An antibody Fv against a Glossina DUF4777 protein

The starting design was an antibody Fv that sat against a largely helical face of a DUF4777 domain-containing protein from Glossina. All structures and binding effects described here were predicted by computation, and none was measured in a laboratory.

Target sequence: MPVKVSKQIKDVVMRSLKELREPASYAVIVNHIADKTGIHPEVITMWTPRALNTFIQHGFVEKIEDKYQLAQSGRDAQASSDRS

Starting design: VH: QVQLVQSGAEVKKPGASVKVSCKASGYISPNDFISWVRQAPGQGIEWMGWIISSLGLINYAQKVQGRVTMTTDRSTSTAYMDLRSLRSDDTAVYYCARISRYYDSSTSRYKYMSVWGQGTTVTVSS VL: DVVMTQSPLSLPVTLGQPASISCRSSQSPPHSDENTGFNWFQQRPGQSPRRLIYKVSTRDSGVPDRFSGSGSGTDFTLKISRVEAEDVGFYYCMQLGADESTFGGGTKVEIK

Predicted structure:
């Protein structure tokens, strides 16, 4: 039974995907979160897959060949914001 | 360097509660992973739960679910484990532990370390 | 529930010789991305536990390089390349999980 993923966890993972700006493997995402938060990578692995799966289920994230990236609508919004 | 100092030994009767404290000396991050384990006399280590206060994450072992509360007080860098409705099989040494991060300027990288408290003996007897 | 089974339960060793401890998990990780939460702990007589290895094979800071971890799937191993007198004590494997964490039953290492 999956543990409910808190808003704080979802926000941390989503921010990592936005900051990476390109498809990233699970390991890259975990290391990026660790570098930004100081949380030990092993601890991050306890909940990051569940957050990613939640985002995939809701259409915010897509997984292609072991890499994760924002779904097209999220990439379009980020590109528009960057031009401001 | 971080040290964890736990509160002193406790003797309790069945049905009572105990609150063990775990005070960090020196630098502590609100993102630290704090874990509690216990060890009954002559036995192995049993996990009780963990907390990451900055993320609002708390998870308790099923065996103690409903009887345990884990909290932190960031202003005093102290973690607490409160175990209620004590039974004789709760007699154990209770340990707190955390994983913390420090920046190593010589390598320009973060290093990780696991730090443990000295243990708190809780004896539950009629 | 996940059960962590260690072998041997008691391991008499000769100083300067290698030692090896095995741990088997009753269940594989549910996702390949989640298979890295496997740890080894040491507890010397009268002392608190100490983490030696995390993520299967990564030594914690300050742990001597004579300790190494390996394994995959359900089978994991802790090795001590040359046992020293200070290595006497109990060793525990542990699986760290989001829902629940589980320790093995322990292996007592003692000098012959």
């Amino acid at each position: 039974m999956p543990v409910k993923v808190s808003k704080q966890i979802k926000d941390v993972v989503m921010r990592s995907l936005k900051e990476l700006r390109e498809p990233a493997s699970y390991a890259v995402i975990v290391n990026h979160i660790a570098d930004k938060t100081g949380i030990h990578p092993e601890v991050i692995t306890m909940w990051t897959p569940r957050a990613l799966n939640t985002f995939i289920q809701h259409g915010f994230v897509e997984k292609i060949e072991d890499k994760y990236q924002l779904a097209q609508s999220g990439r379009d919004a980020q590109a528009s914001s960057d031009r401001s | 360097q971080v040290q964890l100092v736990q509160s002193g030994a406790e003797v309790k009767k069945p049905g009572a509660s105990v609150k063990v404290s775990c005070k960090a000396s020196g630098y502590i991050s609100p993102n630290d992973f704090i874990s509690w384990v216990r060890q009954a006399p002559g036995q192995g280590i049993e996990w009780m739960g963990w907390i990451i206060s900055s993320l609002g994450l708390i998870n308790y072992a099923q065996k103690v679910q409903g009887r345990v509360t884990m909290t932190t007080d960031r202003s005093t860098s102290t973690a607490y484990m409160d175990l209620r409705s004590l039974r004789s099989d709760d007699t154990a040494v209770y340990y707190c532990a955390r994983i913390s991060r420090y920046y190593d300027s010589s390598t320009s990288r973060y290093k990780y370390m696991s730090v443990w408290g000295q243990g708190t003996t809780v004896t539950v007897s009629s | 529930d996940v059960v962590m089974t260690q072998s041997p339960l008691s391991l008499p060793v000769t100083l300067g010789q290698p030692a090896s401890i095995s741990c088997r998990s009753s269940q594989s990780p549910p996702h390949s991305d989640e298979n890295t939460g496997f740890n080894w702990f040491q507890q010397r007589p009268g002392q608190s536990p100490r983490r030696l290895i995390y993520k299967v094979s990564t030594r914690d800071s300050g742990v001597p390089d004579r300790f190494s971890g390996s394994g995959s799937g359900t089978d994991f191993t802790l090795k001590i390349s040359r046992v020293e007198a200070e290595d006497v004590g109990f060793y525990y494997c542990m699986q760290l999980g989001a829902d629940e964490s589980t320790f093995g039953g322990g292996t007592k290492v003692e000098i012959k």

Residues are numbered sequentially along each chain. The heavy chain covered the target's loop from Gly38 to His40 and a hydrophobic patch including Val43, Met46 and Trp47. The light chain gathered around target Glu42 and reached out to Tyr26 and Arg50. Each round altered the template, the best design so far, and was compared with it.

The first round changed heavy phenylalanine 33 to valine, heavy leucine 57 to phenylalanine, heavy arginine 101 to glutamate and light lysine 55 to tyrosine. Phe33 had rested on target Val43 and Met46, Leu57 on Ile9 and Trp47, and Lys55 on Glu42, while Arg101 had hydrogen-bonded to the backbone of target Ala34 and Asp35. The variant was predicted to bind far worse and could not be placed reliably. Reversing a charge beside Asp35 may have hurt, but no single replacement could be blamed.

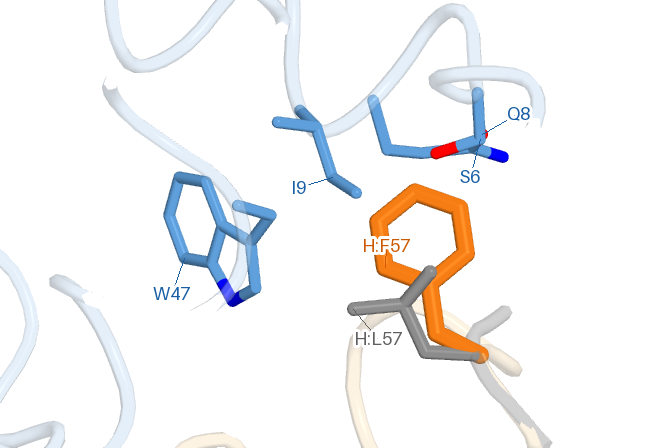
Heavy leucine 57 to phenylalanine, laid onto the template's pose near target Ile9 and Trp47, with the old side chain gray, the new one orange and target residues blue. In every panel, a dashed line is a polar contact in that particular model; the description keeps to bonds found in a majority of the models.

Round two changed light aspartate 33, which lay against target Tyr26, to leucine. The ranking was essentially unchanged. Leucine kept that contact and reached target Pro49, so this site apparently accepted either a charged or a hydrophobic side chain.

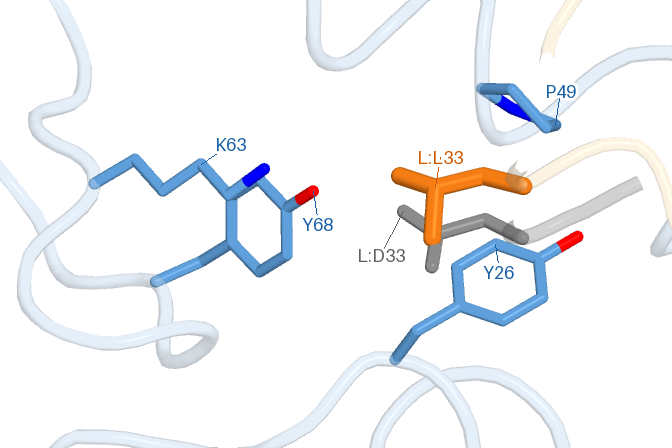
Light aspartate 33 to leucine, with target Tyr26 and Pro49.

Round three combined heavy arginine 101 to isoleucine, light asparagine 39 to histidine, light tyrosine 54 to arginine and light aspartate 99 to tryptophan. Besides Arg101's backbone bonds, the old residues had supplied a hydrogen bond from Asn39 to target Glu42, packing of Tyr54 against His40 and Glu42, and a salt bridge from Asp99 to Arg50. The calculation strongly disfavored the combination and gave no dependable pose. Disturbing so many polar partnerships probably contributed.

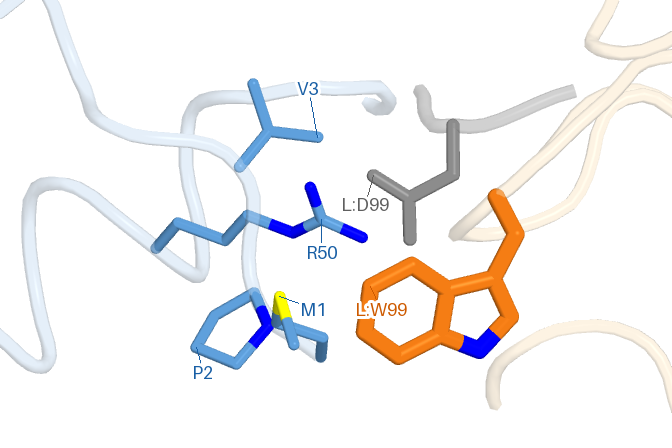
Light aspartate 99 to tryptophan, laid onto the template's pose near target Val3 and Arg50.

Heavy serine 54 to leucine came next, at a position that only grazed target Gln8. Predicted binding stayed about the same. The leucine met target Ile39, and heavy Trp50 gained contact with Trp47, but the extra hydrophobic contact brought no evident advantage.

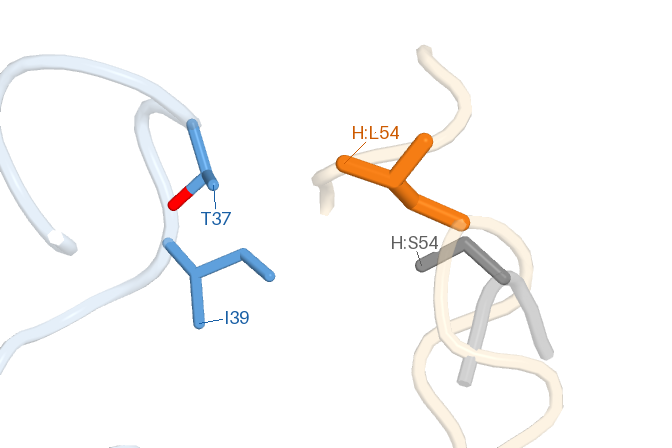
Heavy serine 54 to leucine, with target Thr37 and Ile39.

In round five, light glycine 97, in faint contact with target Met46, was changed to valine. This was predicted to destabilize the complex greatly, and no pose was trustworthy. So small a contact did not explain the loss; the CDR-L3 loop may have needed glycine's backbone freedom.

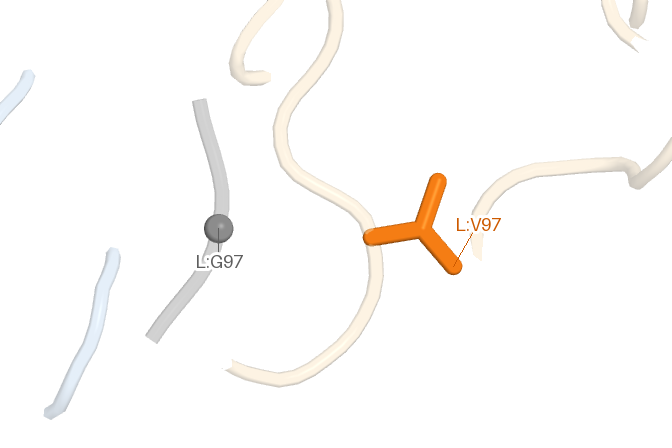
Light glycine 97 to valine, laid onto the template's pose, with no target residue near enough to draw.

Round six changed heavy leucine 55 to tyrosine. The leucine had touched target Ile39 and made a backbone hydrogen bond to Ser6. The variant ranked level with the template. Tyrosine preserved these interactions and spread onto target Ile9, Val12 and Thr37, suggesting room for a ring but no need for one.

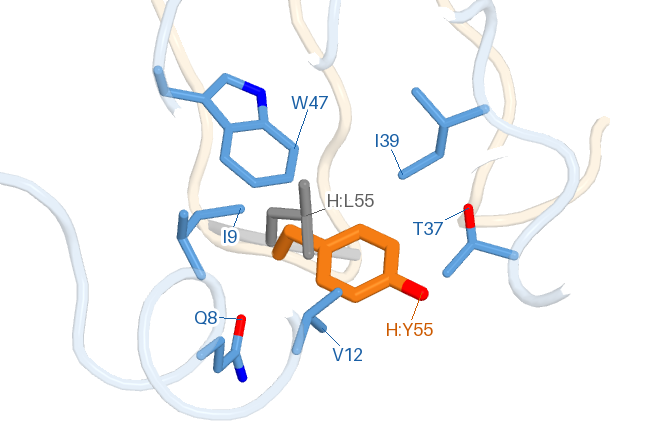
Heavy leucine 55 to tyrosine, with target Ile9, Val12, Thr37 and Ile39.

Light tyrosine 54, a framework residue lying against target His40 and Glu42, was then changed to isoleucine. The design was predicted to bind worse, and its placement was uncertain. A short, branched side chain probably could not cover this polar surface as the flat ring had.

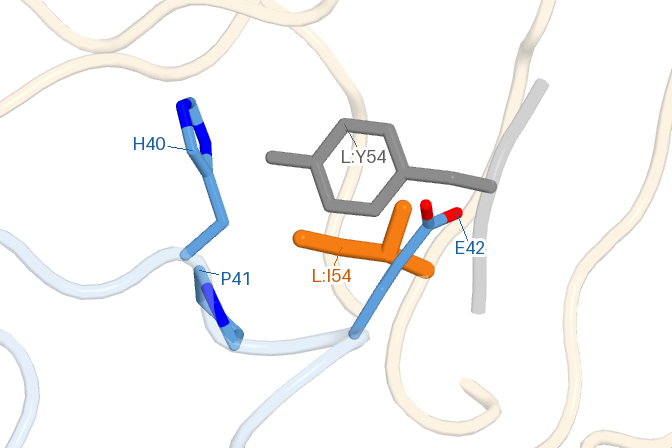
Light tyrosine 54 to isoleucine, with target His40, Pro41 and Glu42.

Round eight changed light glycine 37, which just brushed target Glu42, to phenylalanine. It ranked far lower, without a credible pose. A bulky ring may have crowded the glutamate's surroundings or distorted CDR-L1.

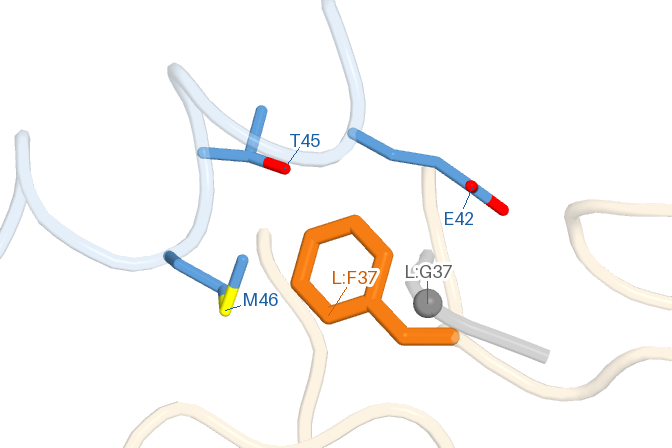
Light glycine 37 to phenylalanine, with target Glu42, Thr45 and Met46.

Round nine returned to the fringe near target Gln8 with heavy serine 54 to asparagine. The calculation disfavored it. Asparagine made no lasting contact with the target, but serine had made hardly any, so the contacts left the decline unexplained.

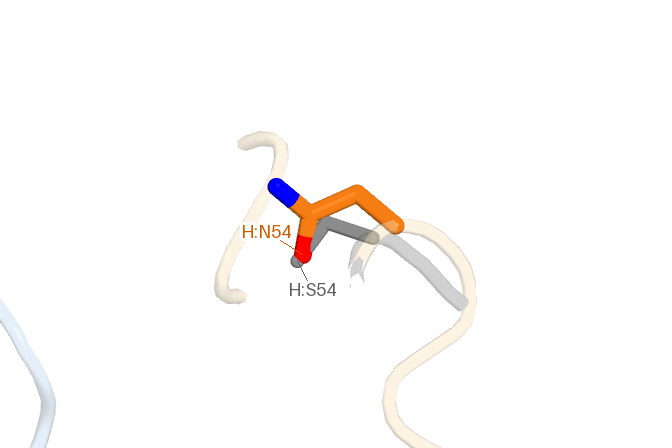
Heavy serine 54 to asparagine, with the old binder laid onto the new pose and no target residue near enough to draw.

Its neighbor, which touched target Ile39 and Ser6, was revisited with heavy leucine 55 to asparagine. Predicted binding was worse, and the pose was unresolved. Since leucine and tyrosine had fared alike, the position probably needed a substantial nonpolar surface against Ile39, which a small amide lacked.

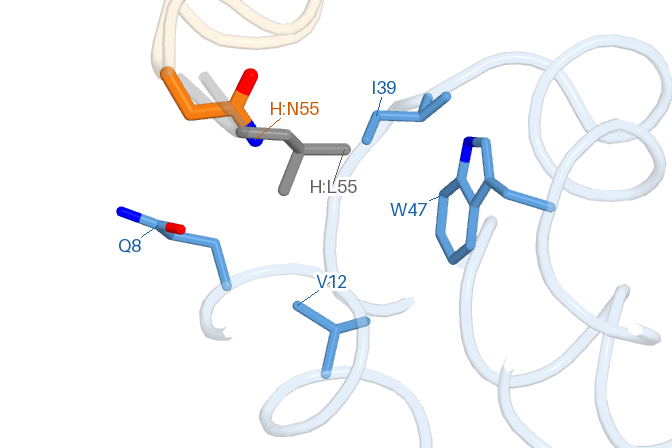
Heavy leucine 55 to asparagine, laid onto the template's pose near target Val12, Ile39 and Trp47.

Round eleven changed heavy isoleucine 52, which rested on target Val43, to leucine. The variant was predicted to bind better and became the template. The side chain now met target Ile39 instead. The two residues are equal in size and similarly hydrophobic, so moving the branch farther from the backbone probably improved the fit.

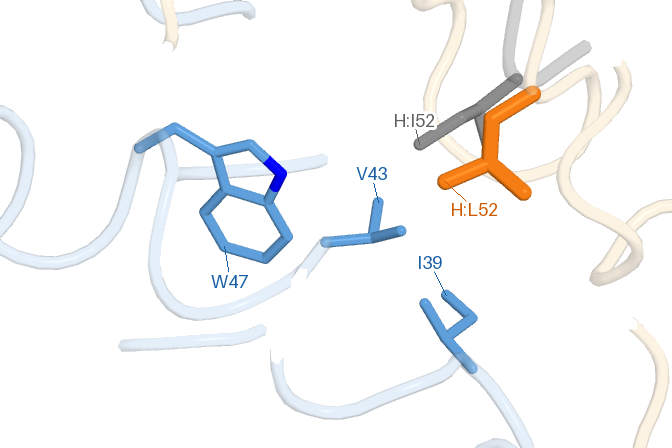
Heavy isoleucine 52 to leucine, with target Ile39, Val43 and Trp47.

Round twelve changed heavy arginine 101 to leucine, at the site that bonded to the backbone of target Ala34 and Asp35 and touched Gly38. The calculation strongly disfavored it and found no reliable arrangement. Arginine can donate hydrogen bonds to the exposed carbonyls at the end of a helix. Leucine cannot, nor could the glutamate and isoleucine tried earlier in combinations, which suggested that this capping mattered.

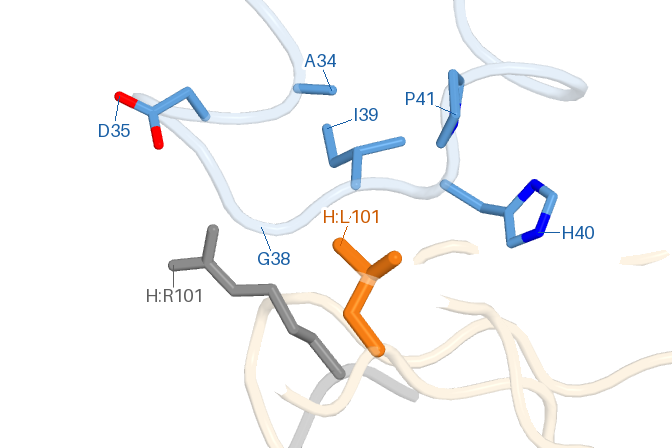
Heavy arginine 101 to leucine, laid onto the template's pose near target Ala34, Asp35 and Gly38.

Heavy methionine 113 to glutamate followed, at a CDR-H3 position with no persistent target contact. It ranked higher and was carried forward alongside heavy Leu52. Glutamate made no steady contact either, so any benefit was presumably indirect, perhaps through the shape of the loop.

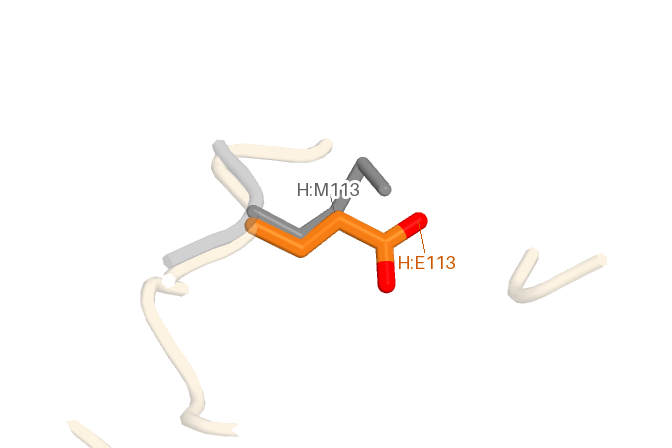
Heavy methionine 113 to glutamate, with no target residue near enough to draw.

In round fourteen, heavy isoleucine 99, which lay against target His40, became phenylalanine. This was predicted to destabilize the complex. The ring only skimmed His40, heavy Arg101 lost its bond to target Asp35, and heavy Tyr112 lost its hold on Ile39. Light Pro30 and Arg51 gained contacts with target Pro49 and Glu42, respectively, but apparently too little to offset an unsettled CDR-H3.

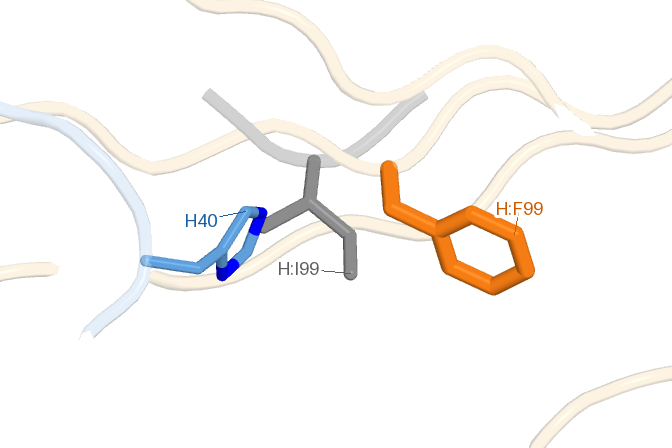
Heavy isoleucine 99 to phenylalanine, with target His40.

Round fifteen changed light glycine 97, at the edge of target Met46, to arginine. The design ranked lower. Arginine still scarcely reached Met46, while CDR-L1 contacts shifted: light Glu34 traded its hydrogen bond to target Asn31 for a salt bridge with Arg50, and light His31 and Asn35 left target Tyr26 and Val30. As with valine, adding a side chain here may have disturbed the light-chain loops.

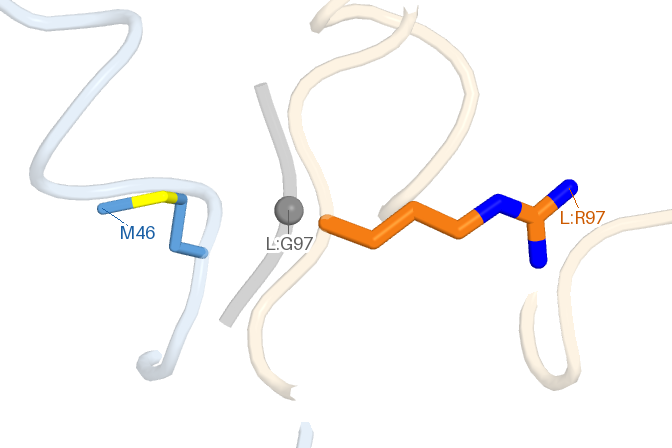
Light glycine 97 to arginine, with target Met46.

Round sixteen combined heavy isoleucine 99 to tyrosine with light leucine 96 to methionine, light alanine 98 to proline and light glutamate 100 to proline. Ile99 had touched target His40, Leu96 had touched Glu42 and Met46, and Ala98 had touched Met46 and Trp47; Glu100 had no regular partner. The calculation favored the set, which became the template.

Heavy Tyr99 spanned target His40 and Val43, and light Met96 lay on Val43 and Met46. Light Pro98 only grazed Met46 and Arg50, and Pro100 made no steady contact. Heavy Trp50 moved from Met46 to Trp47, which heavy Leu52 also reached, while heavy Leu55 lost its bond to Ser6. Fuller coverage of Val43 and a stiffer CDR-L3 may have helped, but no replacement was isolated. Given the result with phenylalanine, a ring at heavy 99 was unlikely to be the whole explanation.

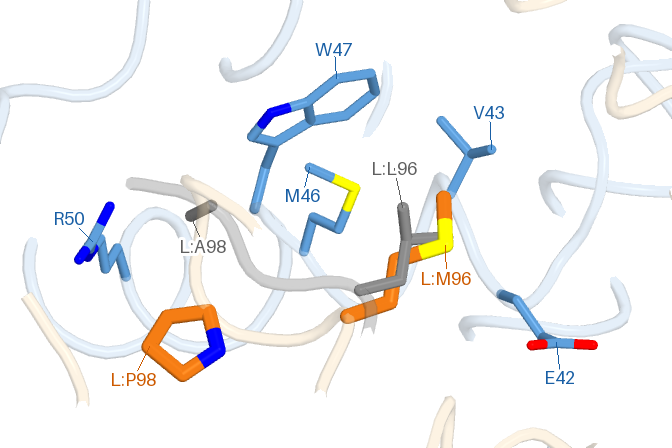
Light leucine 96 to methionine and light alanine 98 to proline, with target Glu42, Val43, Met46, Trp47 and Arg50.

Round seventeen changed heavy asparagine 31 to leucine. The asparagine had hydrogen-bonded to the backbone of target Thr37 and touched Gly38. The variant was predicted to bind worse. Leucine kept the Gly38 contact but could not make the bond, a loss that probably outweighed new contacts from heavy Trp50 to target Met46 and from light Met96 to Thr45.

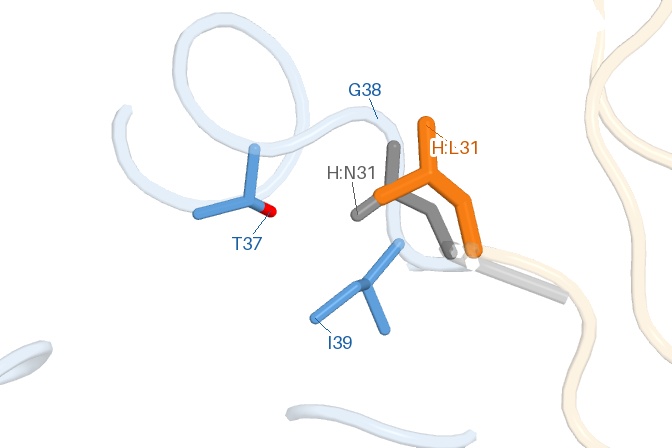
Heavy asparagine 31 to leucine, with target Thr37, Gly38 and Ile39.

The best design was therefore that of round sixteen, carrying heavy Leu52, Tyr99 and Glu113 and light Met96, Pro98 and Pro100. It ranked far higher than the starting design, and its interface was predicted with confidence.

Final design: VH: QVQLVQSGAEVKKPGASVKVSCKASGYISPNDFISWVRQAPGQGIEWMGWILSSLGLINYAQKVQGRVTMTTDRSTSTAYMDLRSLRSDDTAVYYCARYSRYYDSSTSRYKYESVWGQGTTVTVSS VL: DVVMTQSPLSLPVTLGQPASISCRSSQSPPHSDENTGFNWFQQRPGQSPRRLIYKVSTRDSGVPDRFSGSGSGTDFTLKISRVEAEDVGFYYCMQMGPDPSTFGGGTKVEIK

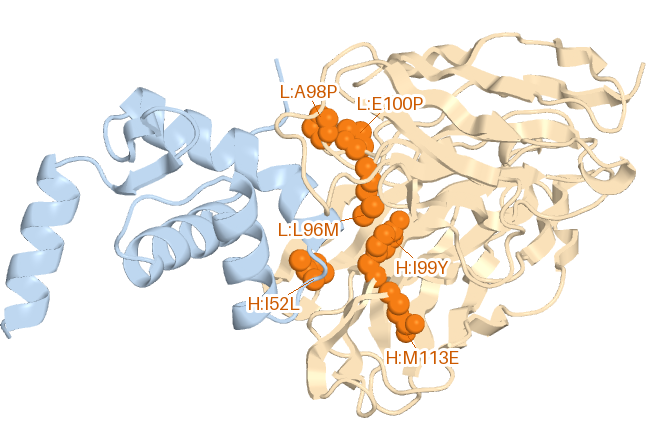
The whole final complex, with the target pale blue, the binder pale orange and side chains that differ from the start as orange spheres.

For this target, the predictions favored hydrogen-bond donors facing the backbone from Ala34 to Thr37, supplied by heavy Arg101, Asn31 and Tyr112. They favored nonpolar cover over target Ile39, with leucine at heavy 52 and leucine or tyrosine at heavy 55. The patch around target Val43, Met46 and Trp47 was held by aromatic heavy Phe33, Trp50 and Tyr99 and flexible light Met96, although Tyr99 and Met96 were supported only as part of a set that included the two prolines. Tyrosine was preferred at light 54, which began beside target His40 and Glu42, and glutamate at heavy 113, away from the target.

The calculations disfavored leucine in place of the donors at heavy 31 and 101, asparagine at heavy 54 or 55, phenylalanine alone at heavy 99, and every side chain tried in place of light Gly37 or Gly97. Extra hydrophobic contact at light 33 or heavy 54 and 55 brought no predicted gain.